# Tuning a nanobody against a calcineurin-like phosphoesterase

The starting design is a 126-residue nanobody. Its target is a calcineurin-like phosphoesterase domain-containing protein from the Terrabacteria group, possibly just one domain of it.

Target: MKILAISDIEEEYLWGNFAAEKLEGVELILSCGDLAPEYLEFLVTMTNVPLLYVHGNHDQKYDFRPPQGCVCIDGSTASVLGLRIAGLGGSMRYKEGSHMYTEEDMCRRARRLDRQIRRQGGLDVFLTHAPAAGWGDLEDRAHLGFRCFNDILERWQPDLMFHGHVHGSYVRELPTETEHDCGTRIINAFGRAETIWPREEGEKMEAKERK

Starting design: QVQLVESGGALVQPGGSLRLSCAASGFTDNIYIMRWYRQAPGKEREWVAAILTSRGRTTYEDSVKGRFTISRDDARNTVYLQMNSLKPEDTAVYYCAATELRPRRGGLIIDQYEHWGQGTQVTVSS

Co-folded model of the target and the binder:
């Protein structure tokens, strides 16, 4: 299964210069947030592909203008094409407004989500806007990762986590993909990222440095 | 139970126009998009145009942009393809398709289903 993950930047490669071959073989689109709902609608009209999303911290417009033909999984789970997905949108709170959370508030959301993950029998993909604490976050308040995301990753060990929010240009040579201590592939989908699920047989990564 | 019937295919000269219709029955609220596809002899089926059922947003394959217009009449559950400035390369069987996302088990499982019409022949020849 080829998965297209998108976040934060409406890619001119897709929106301004579309060609059908650019999405050839994509079977699922996952949005990590901070994208215009019109962009998500555009992608759904250009492909015959399910699109699932969470909110970014700038997505207050979605509260009254959600994208048509797209499925919100912010704070919930869904199974699509045999893939079990759970989503937690938003960023660390740095001002008043929706889609921003304290660690404590996110932990409450994560506990509710944990019950849903258990009900669906496990987790293959974790879809977030903000990173997990220590795995692609920054030190300023707005870009802090959530510690409770690590609890979800360690408990359920999904194959994949997608997030956005943090652009690698702020930190010299940040990789777009890394591997969590629990074995989860963490992919920063800022702009766009494509990946294949499941991972090819025989490919494996050494456990990275202990954190 | 969704049924799609295309009509309006004909033989036309280059530079001519046609309007295709796709009549839908058994239409459900879970259908979120309708599309036109075409298949020329010996070629793979290709996407042509799409319309969202709620907002009426439209998109087009680059080779037909500016020449073809997809539209929808909600009162009749009918989708149209207005084809102008037809070229010999537009010769194909044109198919209407509808896509739905069905939530099952209270939204826990999301199934995607695609419904197809039988097609209508368009021939552009002098």
């Amino acid at each position: 299964m080829k998965i297209l993950a998108i976040s934060d930047i409406e890619e001119e490669y897709l929106w301004g210069n579309f060609a059908a071959e650019k999405l050839e073989g994509v079977e699922l689109i996952l949005s990590c947030g901070d994208l215009a709902p019109e962009y998500l609608e555009f992608l759904v009209t250009m492909t015959n592909v399910p699109l699932l999303y969470v909110h970014g911290n700038h997505d207050q417009k979605y509260d009254f203008r959600p994208p048509q033909g797209c499925v919100c999984i912010d704070g919930s789970t869904a199974s699509v094409l045999g893939l079990r997905i759970a989503g937690l949108g938003g960023s660390m709170r740095y001002k008043e407004g929706s889609h921003m959370y304290t660690e404590e508030d996110m932990c409450r959301r994560a506990r509710r989500l944990d019950r849903q993950i258990r009900r669906q029998g496990g987790l293959d993909v974790f879809l977030t806007h903000a990173p997990a604490a220590g795995w692609g976050d920054l030190e300023d308040r707005a870009h802090l990762g959530f510690r409770c995301f690590n609890d979800i990753l360690e408990r359920w060990q999904p194959d994949l986590m997608f997030h956005g929010h943090v652009h690698g240009s702020y930190v010299r040579e940040l990789p777009t993909e890394t591997e969590h201590d629990c074995g989860t592939r963490i992919i920063n989908a800022f702009g766009r990222a494509e990946t294949i699920w499941p991972r090819e047989e025989g490919e494996k990564m050494e456990a990275k440095e202990r954190k | 139970q969704v049924q799609l019937v295309e009509s309006g295919g004909a033989l036309v000269q280059p530079g001519g126009s046609l309007r295709l219709s796709c009549a839908a029955s058994g239409f459900t609220d879970n259908i979120y998009i309708m599309r036109w596809y075409r298949q020329a002899p010996g070629k793979e089926r290709e996407w042509v145009a799409a319309i969202l059922t709620s907002r009426g947003r439209t998109t087009y394959e680059d080779s037909v942009k500016g020449r073809f217009t997809i539209s929808r009449d909600d009162a009749r559950n009918t989708v149209y393809l207005q084809m102008n400035s037809l070229k010999p390369e537009d010769t194909a069987v044109y198919y209407c398709a509808a896509t739905e996302l069905r939530p099952r088990r209270g939204g826990l499982i999301i199934d995607q289903y695609e419904h197809w019409g039988q097609g209508t022949q368009v021939t552009v020849s002098s």

All structures and binding effects here are computed, not measured. Numbering runs sequentially along each chain and follows no antibody scheme.

The nanobody's first two binding loops, CDR1 and CDR2, sit against the target helix carrying E41, V44, T45 and M46, and reach the nearby target loop from R65 to G69. CDR3 pairs backbone to backbone with target strand residue S79, while both CDR1 and CDR3 hydrogen-bond to target N48. Each mutant is compared with the parent, meaning the best design so far.

## 1. R55S

Due to R55S, the predicted interaction is undermined. In CDR2, R55 forms a salt bridge with target E41, hydrogen-bonds to the backbone of target P66 and lies against target R65 despite their like charges. The mutant cannot be placed confidently, but serine is probably too short to span these partners.

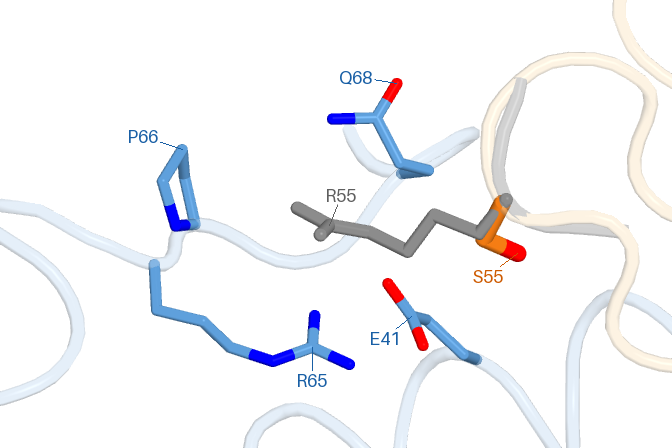
R55S overlaid on the parent's pose near target E41, R65, P66 and Q68, with the old side chain gray, the new one orange and target residues blue. Throughout, dashed lines are the polar contacts of just the one model drawn; some don't hold up in repeat predictions, and the text doesn't count them.

## 2. R55K

Should the binder carry R55K, its affinity is expected to fall. No reliable pose emerges, even though the positive charge is preserved. Lysine's single amino group may be unable to serve target E41 and P66 together, as arginine's broad guanidinium group can.

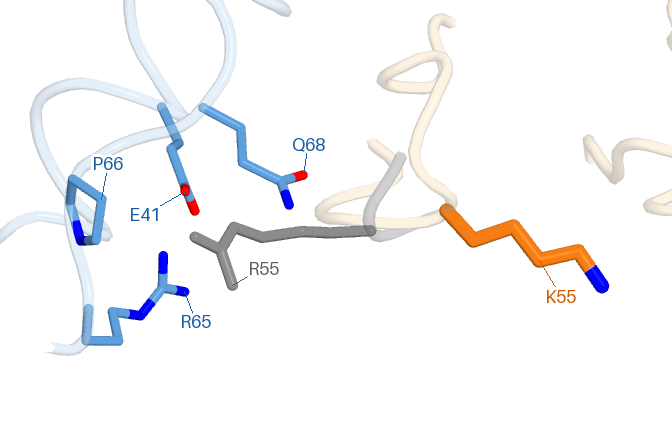
R55K beside target E41, R65, P66 and Q68.

## 3. I33H

In this binder, I33H reduces predicted binding. I33 in CDR1 rests against target T45. Histidine's contacts are uncertain, but a polar ring plausibly suits threonine's methyl group less well than an aliphatic side chain does.

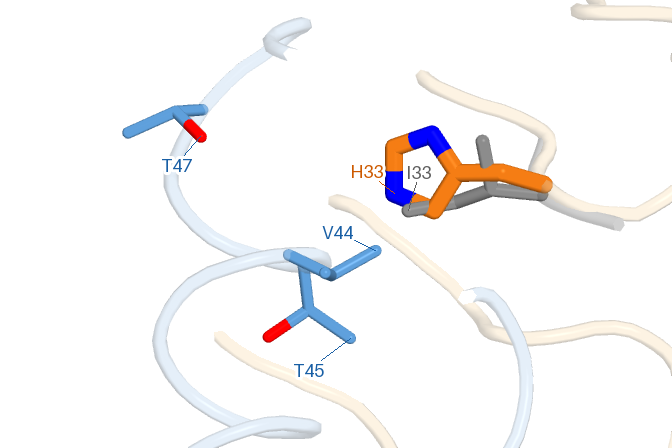
I33H overlaid on the parent's pose, with target V44, T45 and T47.

## 4. I110Q

Incorporating I110Q is predicted to reduce affinity. I110 in CDR3 touches target V71 and shares a backbone hydrogen bond with target S79. Glutamine could make the same backbone bond, so poorer hydrophobic packing is the likelier cost, though there is no dependable pose to check.

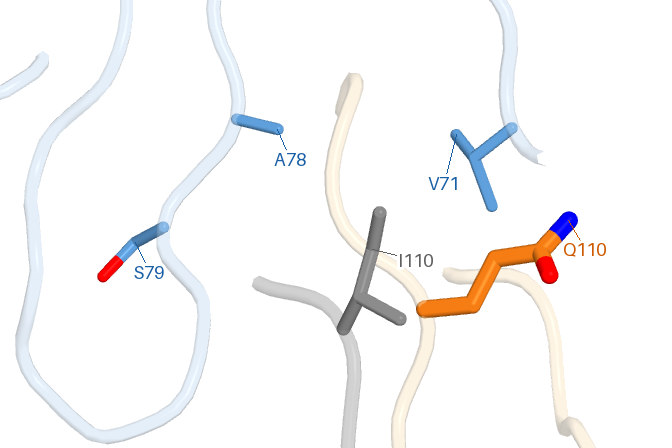
I110Q overlaid on the parent's pose, with target V71, A78 and S79.

## 5. I33A

With I33A, the modelled interaction weakens, and the binder's placement becomes unclear. Alanine is nonpolar, but its lone methyl group probably leaves a gap where isoleucine meets target T45.

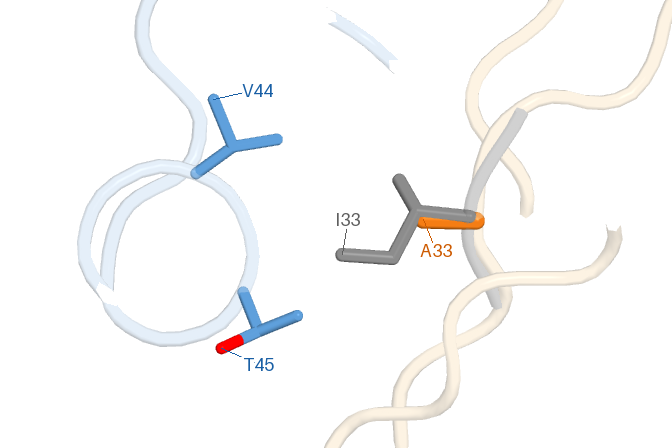
I33A overlaid on the parent's pose, with target V44 and T45.

## 6. R57Y

If the binder carries R57Y, its predicted affinity rises. R57 in CDR2 forms a salt bridge with target E41 but sits near the positive target R65. Tyrosine instead lies against target E41 and F42. Aromatic packing and relief from repulsion appear to outweigh the lost salt bridge. This mutant becomes the parent.

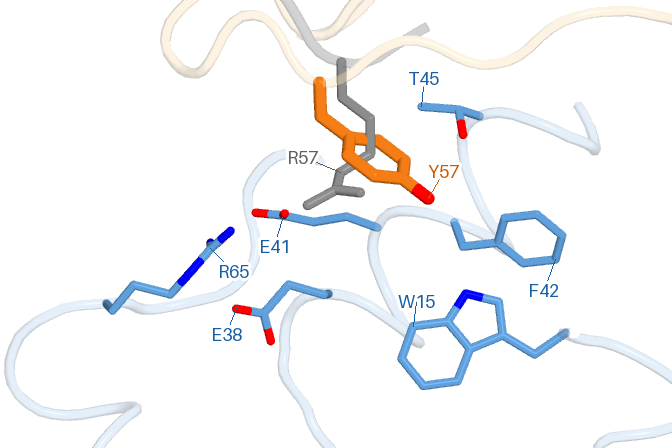
R57Y among target W15, E38, E41, F42, T45 and R65.

## 7. Y57F

In this binder, Y57F leaves computed binding about the same. Phenylalanine keeps the contacts with target E41 and F42 and also touches target T45, suggesting that the ring matters more than the hydroxyl. The parent keeps Y57.

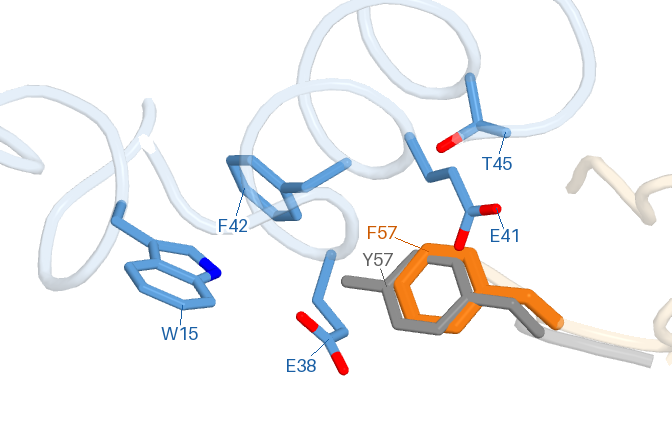
Y57F beside target E41, F42 and T45.

## 8. L52K

Incorporating L52K is expected to reduce affinity sharply. L52 in CDR2 nestles against target E41 and T45. The mutant has no trustworthy pose, but burying a charge in this packed spot may cost far more than any attraction to E41 returns.

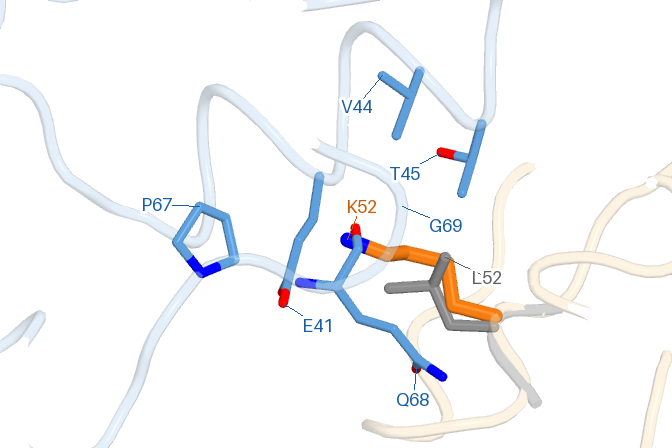
L52K overlaid on the parent's pose, with target E41, V44, T45 and Q68.

## 9. I110F

Due to I110F, the computed interaction is weakened. Where the ring would settle is unresolved. Since glutamine also falls short here, the spot beside target V71 seems to call for a compact shape as well as hydrophobicity.

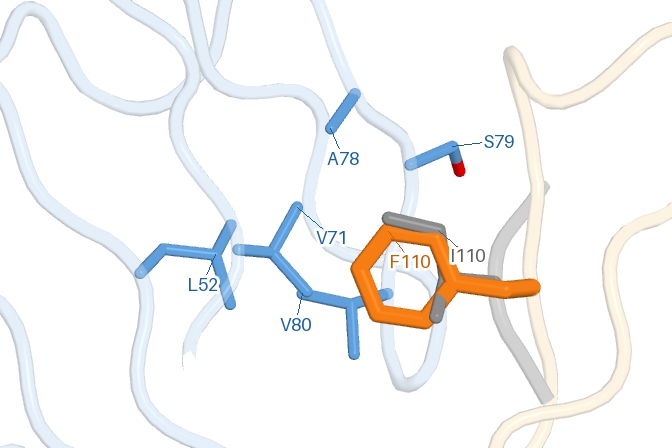
I110F near the target's L52, V71, A78, S79 and V80.

## 10. Y57W

Should the binder carry Y57W, its predicted affinity falls steeply, and no convincing arrangement is found. The surface at target E41 and F42 accepts the single ring of tyrosine or phenylalanine, so tryptophan's fused rings are probably too bulky.

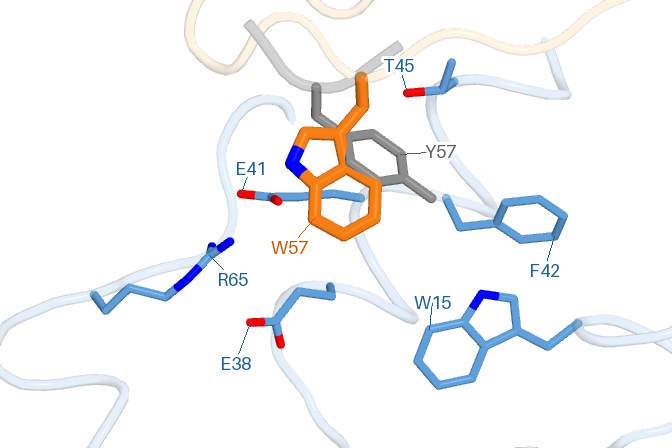
Y57W among target W15, E38, E41, F42, T45 and R65.

## 11. R35H

In this binder, R35H greatly reduces modelled binding. R35 in CDR1 hydrogen-bonds to the backbone of target V44 and to target N48, which it also leans against. Histidine's position is uncertain, but being shorter and mostly neutral, it probably cannot bridge these sites.

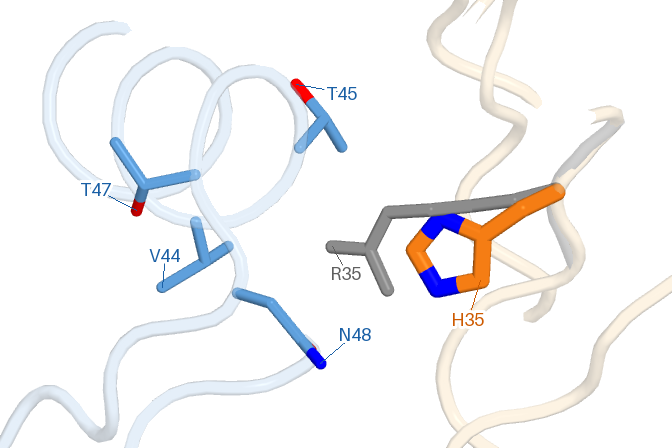
R35H overlaid on the parent's pose, with target V44, T45, T47 and N48.

## 12. I33L

Incorporating I33L is predicted to boost affinity. In the current parent, isoleucine touches target V44 and T45, whereas leucine touches T45 and N48. Its neighbours adjust too. Binder R35 trades its hydrogen bonds to target V44 and N48 for one to the backbone of target M46, and binder T99 gains packing against N48.

Moving the branch one carbon outward seems to improve the local fit, although the contacts do not show which shift matters most. The new parent carries I33L and R57Y.

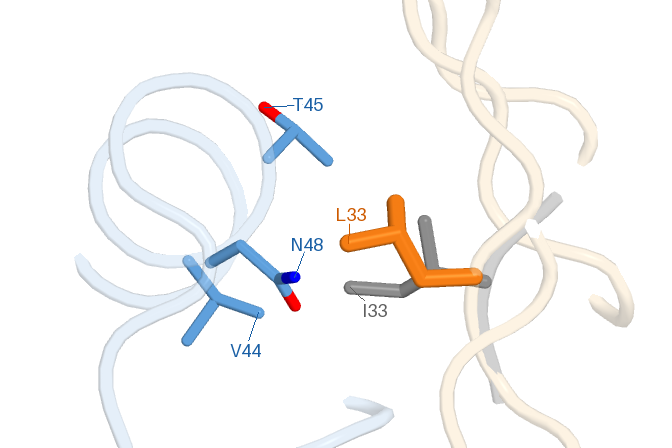
I33L beside target V44, T45 and N48.

## 13. R35D

Due to R35D, the predicted interaction is severely undermined. The parent's R35 donates a hydrogen bond to the backbone of target M46 and rests on target N48. The mutant cannot be positioned reliably. Like histidine, aspartate probably lacks the reach, and it has no side-chain donor to offer a backbone carbonyl.

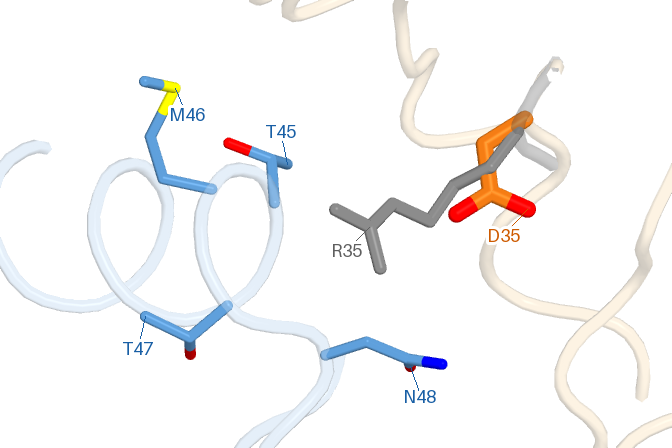
R35D overlaid on the parent's pose, with target T45, M46, T47 and N48.

## 14. R55Y

Should the binder carry R55Y, its affinity is expected to drop a long way. Tyrosine hydrogen-bonds to target E41 and R65 and lies against R65 and Q68. However, the salt bridge to E41 and the bond to the backbone of target P66 disappear. So do hydrogen bonds to target Q68 from binder T53 and the binder backbone at 54 and 55. The new contacts apparently cannot replace the network around arginine.

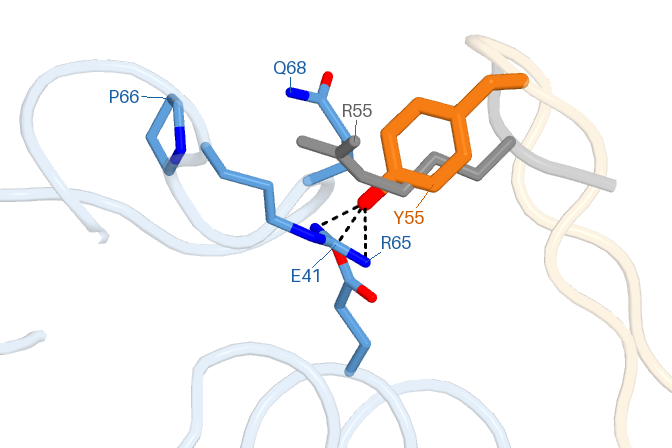
R55Y beside target E41, R65, P66 and Q68.

## 15. L33H

In this binder, L33H cuts predicted binding heavily. Leucine's packing against target T45 and N48 gives way to an ill-defined pose. Histidine has now fared worse than both isoleucine and leucine, which supports a preference for aliphatic bulk here.

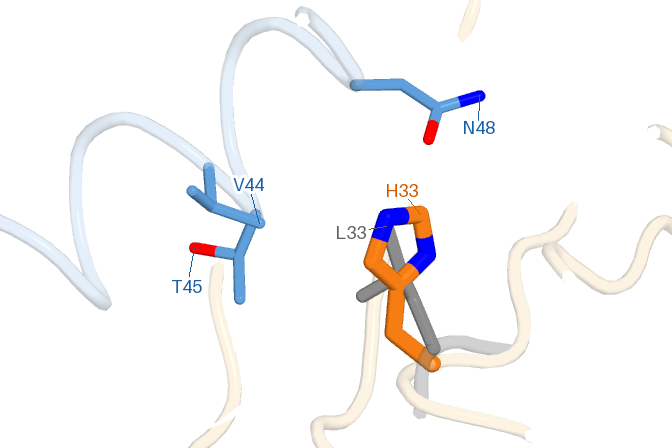
L33H overlaid on the parent's pose, with target V44, T45 and N48.

## 16. S54G

Incorporating S54G boosts computed affinity. The backbone of S54 in CDR2 hydrogen-bonds to target Q68, while glycine only grazes that residue. Binder T53 also loses its bond to Q68, and binder R55 gains packing against it. These contacts alone do not explain the gain, though glycine's flexibility may let the loop settle with less strain. The mutation is kept.

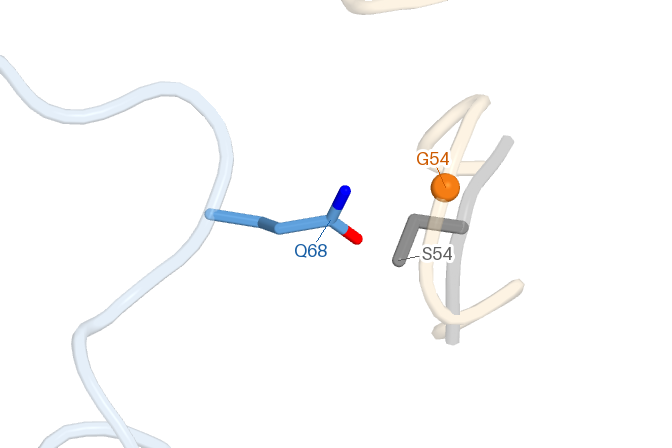
S54G beside target Q68.

## What this target wants from a binder

The best design carries I33L, S54G and R57Y. It is predicted to bind far better than the starting design, with moderate confidence in the modelled interface.

Final design: QVQLVESGGALVQPGGSLRLSCAASGFTDNIYLMRWYRQAPGKEREWVAAILTGRGYTTYEDSVKGRFTISRDDARNTVYLQMNSLKPEDTAVYYCAATELRPRRGGLIIDQYEHWGQGTQVTVSS

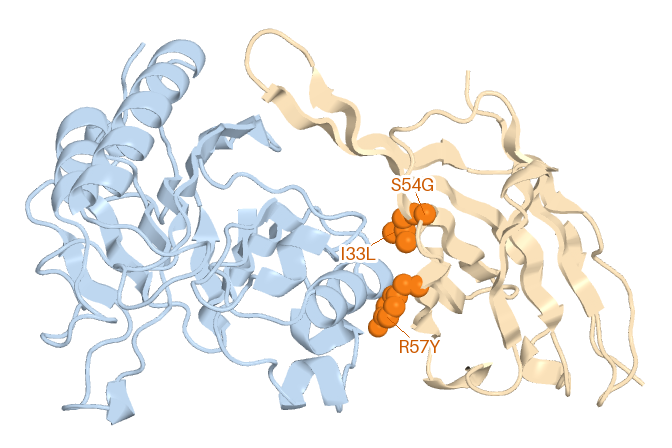
The final complex, with the target pale blue, the binder pale orange and the changes I33L, S54G and R57Y marked by orange spheres.

Along the target helix, the predictions favor nonpolar packing of the right size. That means leucine at binder positions 33 and 52, both against target T45, and a single aromatic ring, tyrosine or phenylalanine, at 57 against target E41 and F42. Beside target V71, isoleucine is the best of the residues tried at binder position 110.

They also favor arginine at binder positions 35 and 55. The first reaches target N48 and the M46 backbone, and the second links target E41 to the loop around P66, with glycine preferred over serine next door at 54. Binder Y32, W47, A50 and T59 add packing along the helix, and CDR3 bonds to target N48 and S79, but the value of these contacts is untested.

The changes to avoid, by the same predictions, are polar or charged side chains at binder positions 33, 52 and 110, too little bulk at 33, oversized rings at 57 or 110, and replacing R35 or R55, where at 55 even lysine falls short.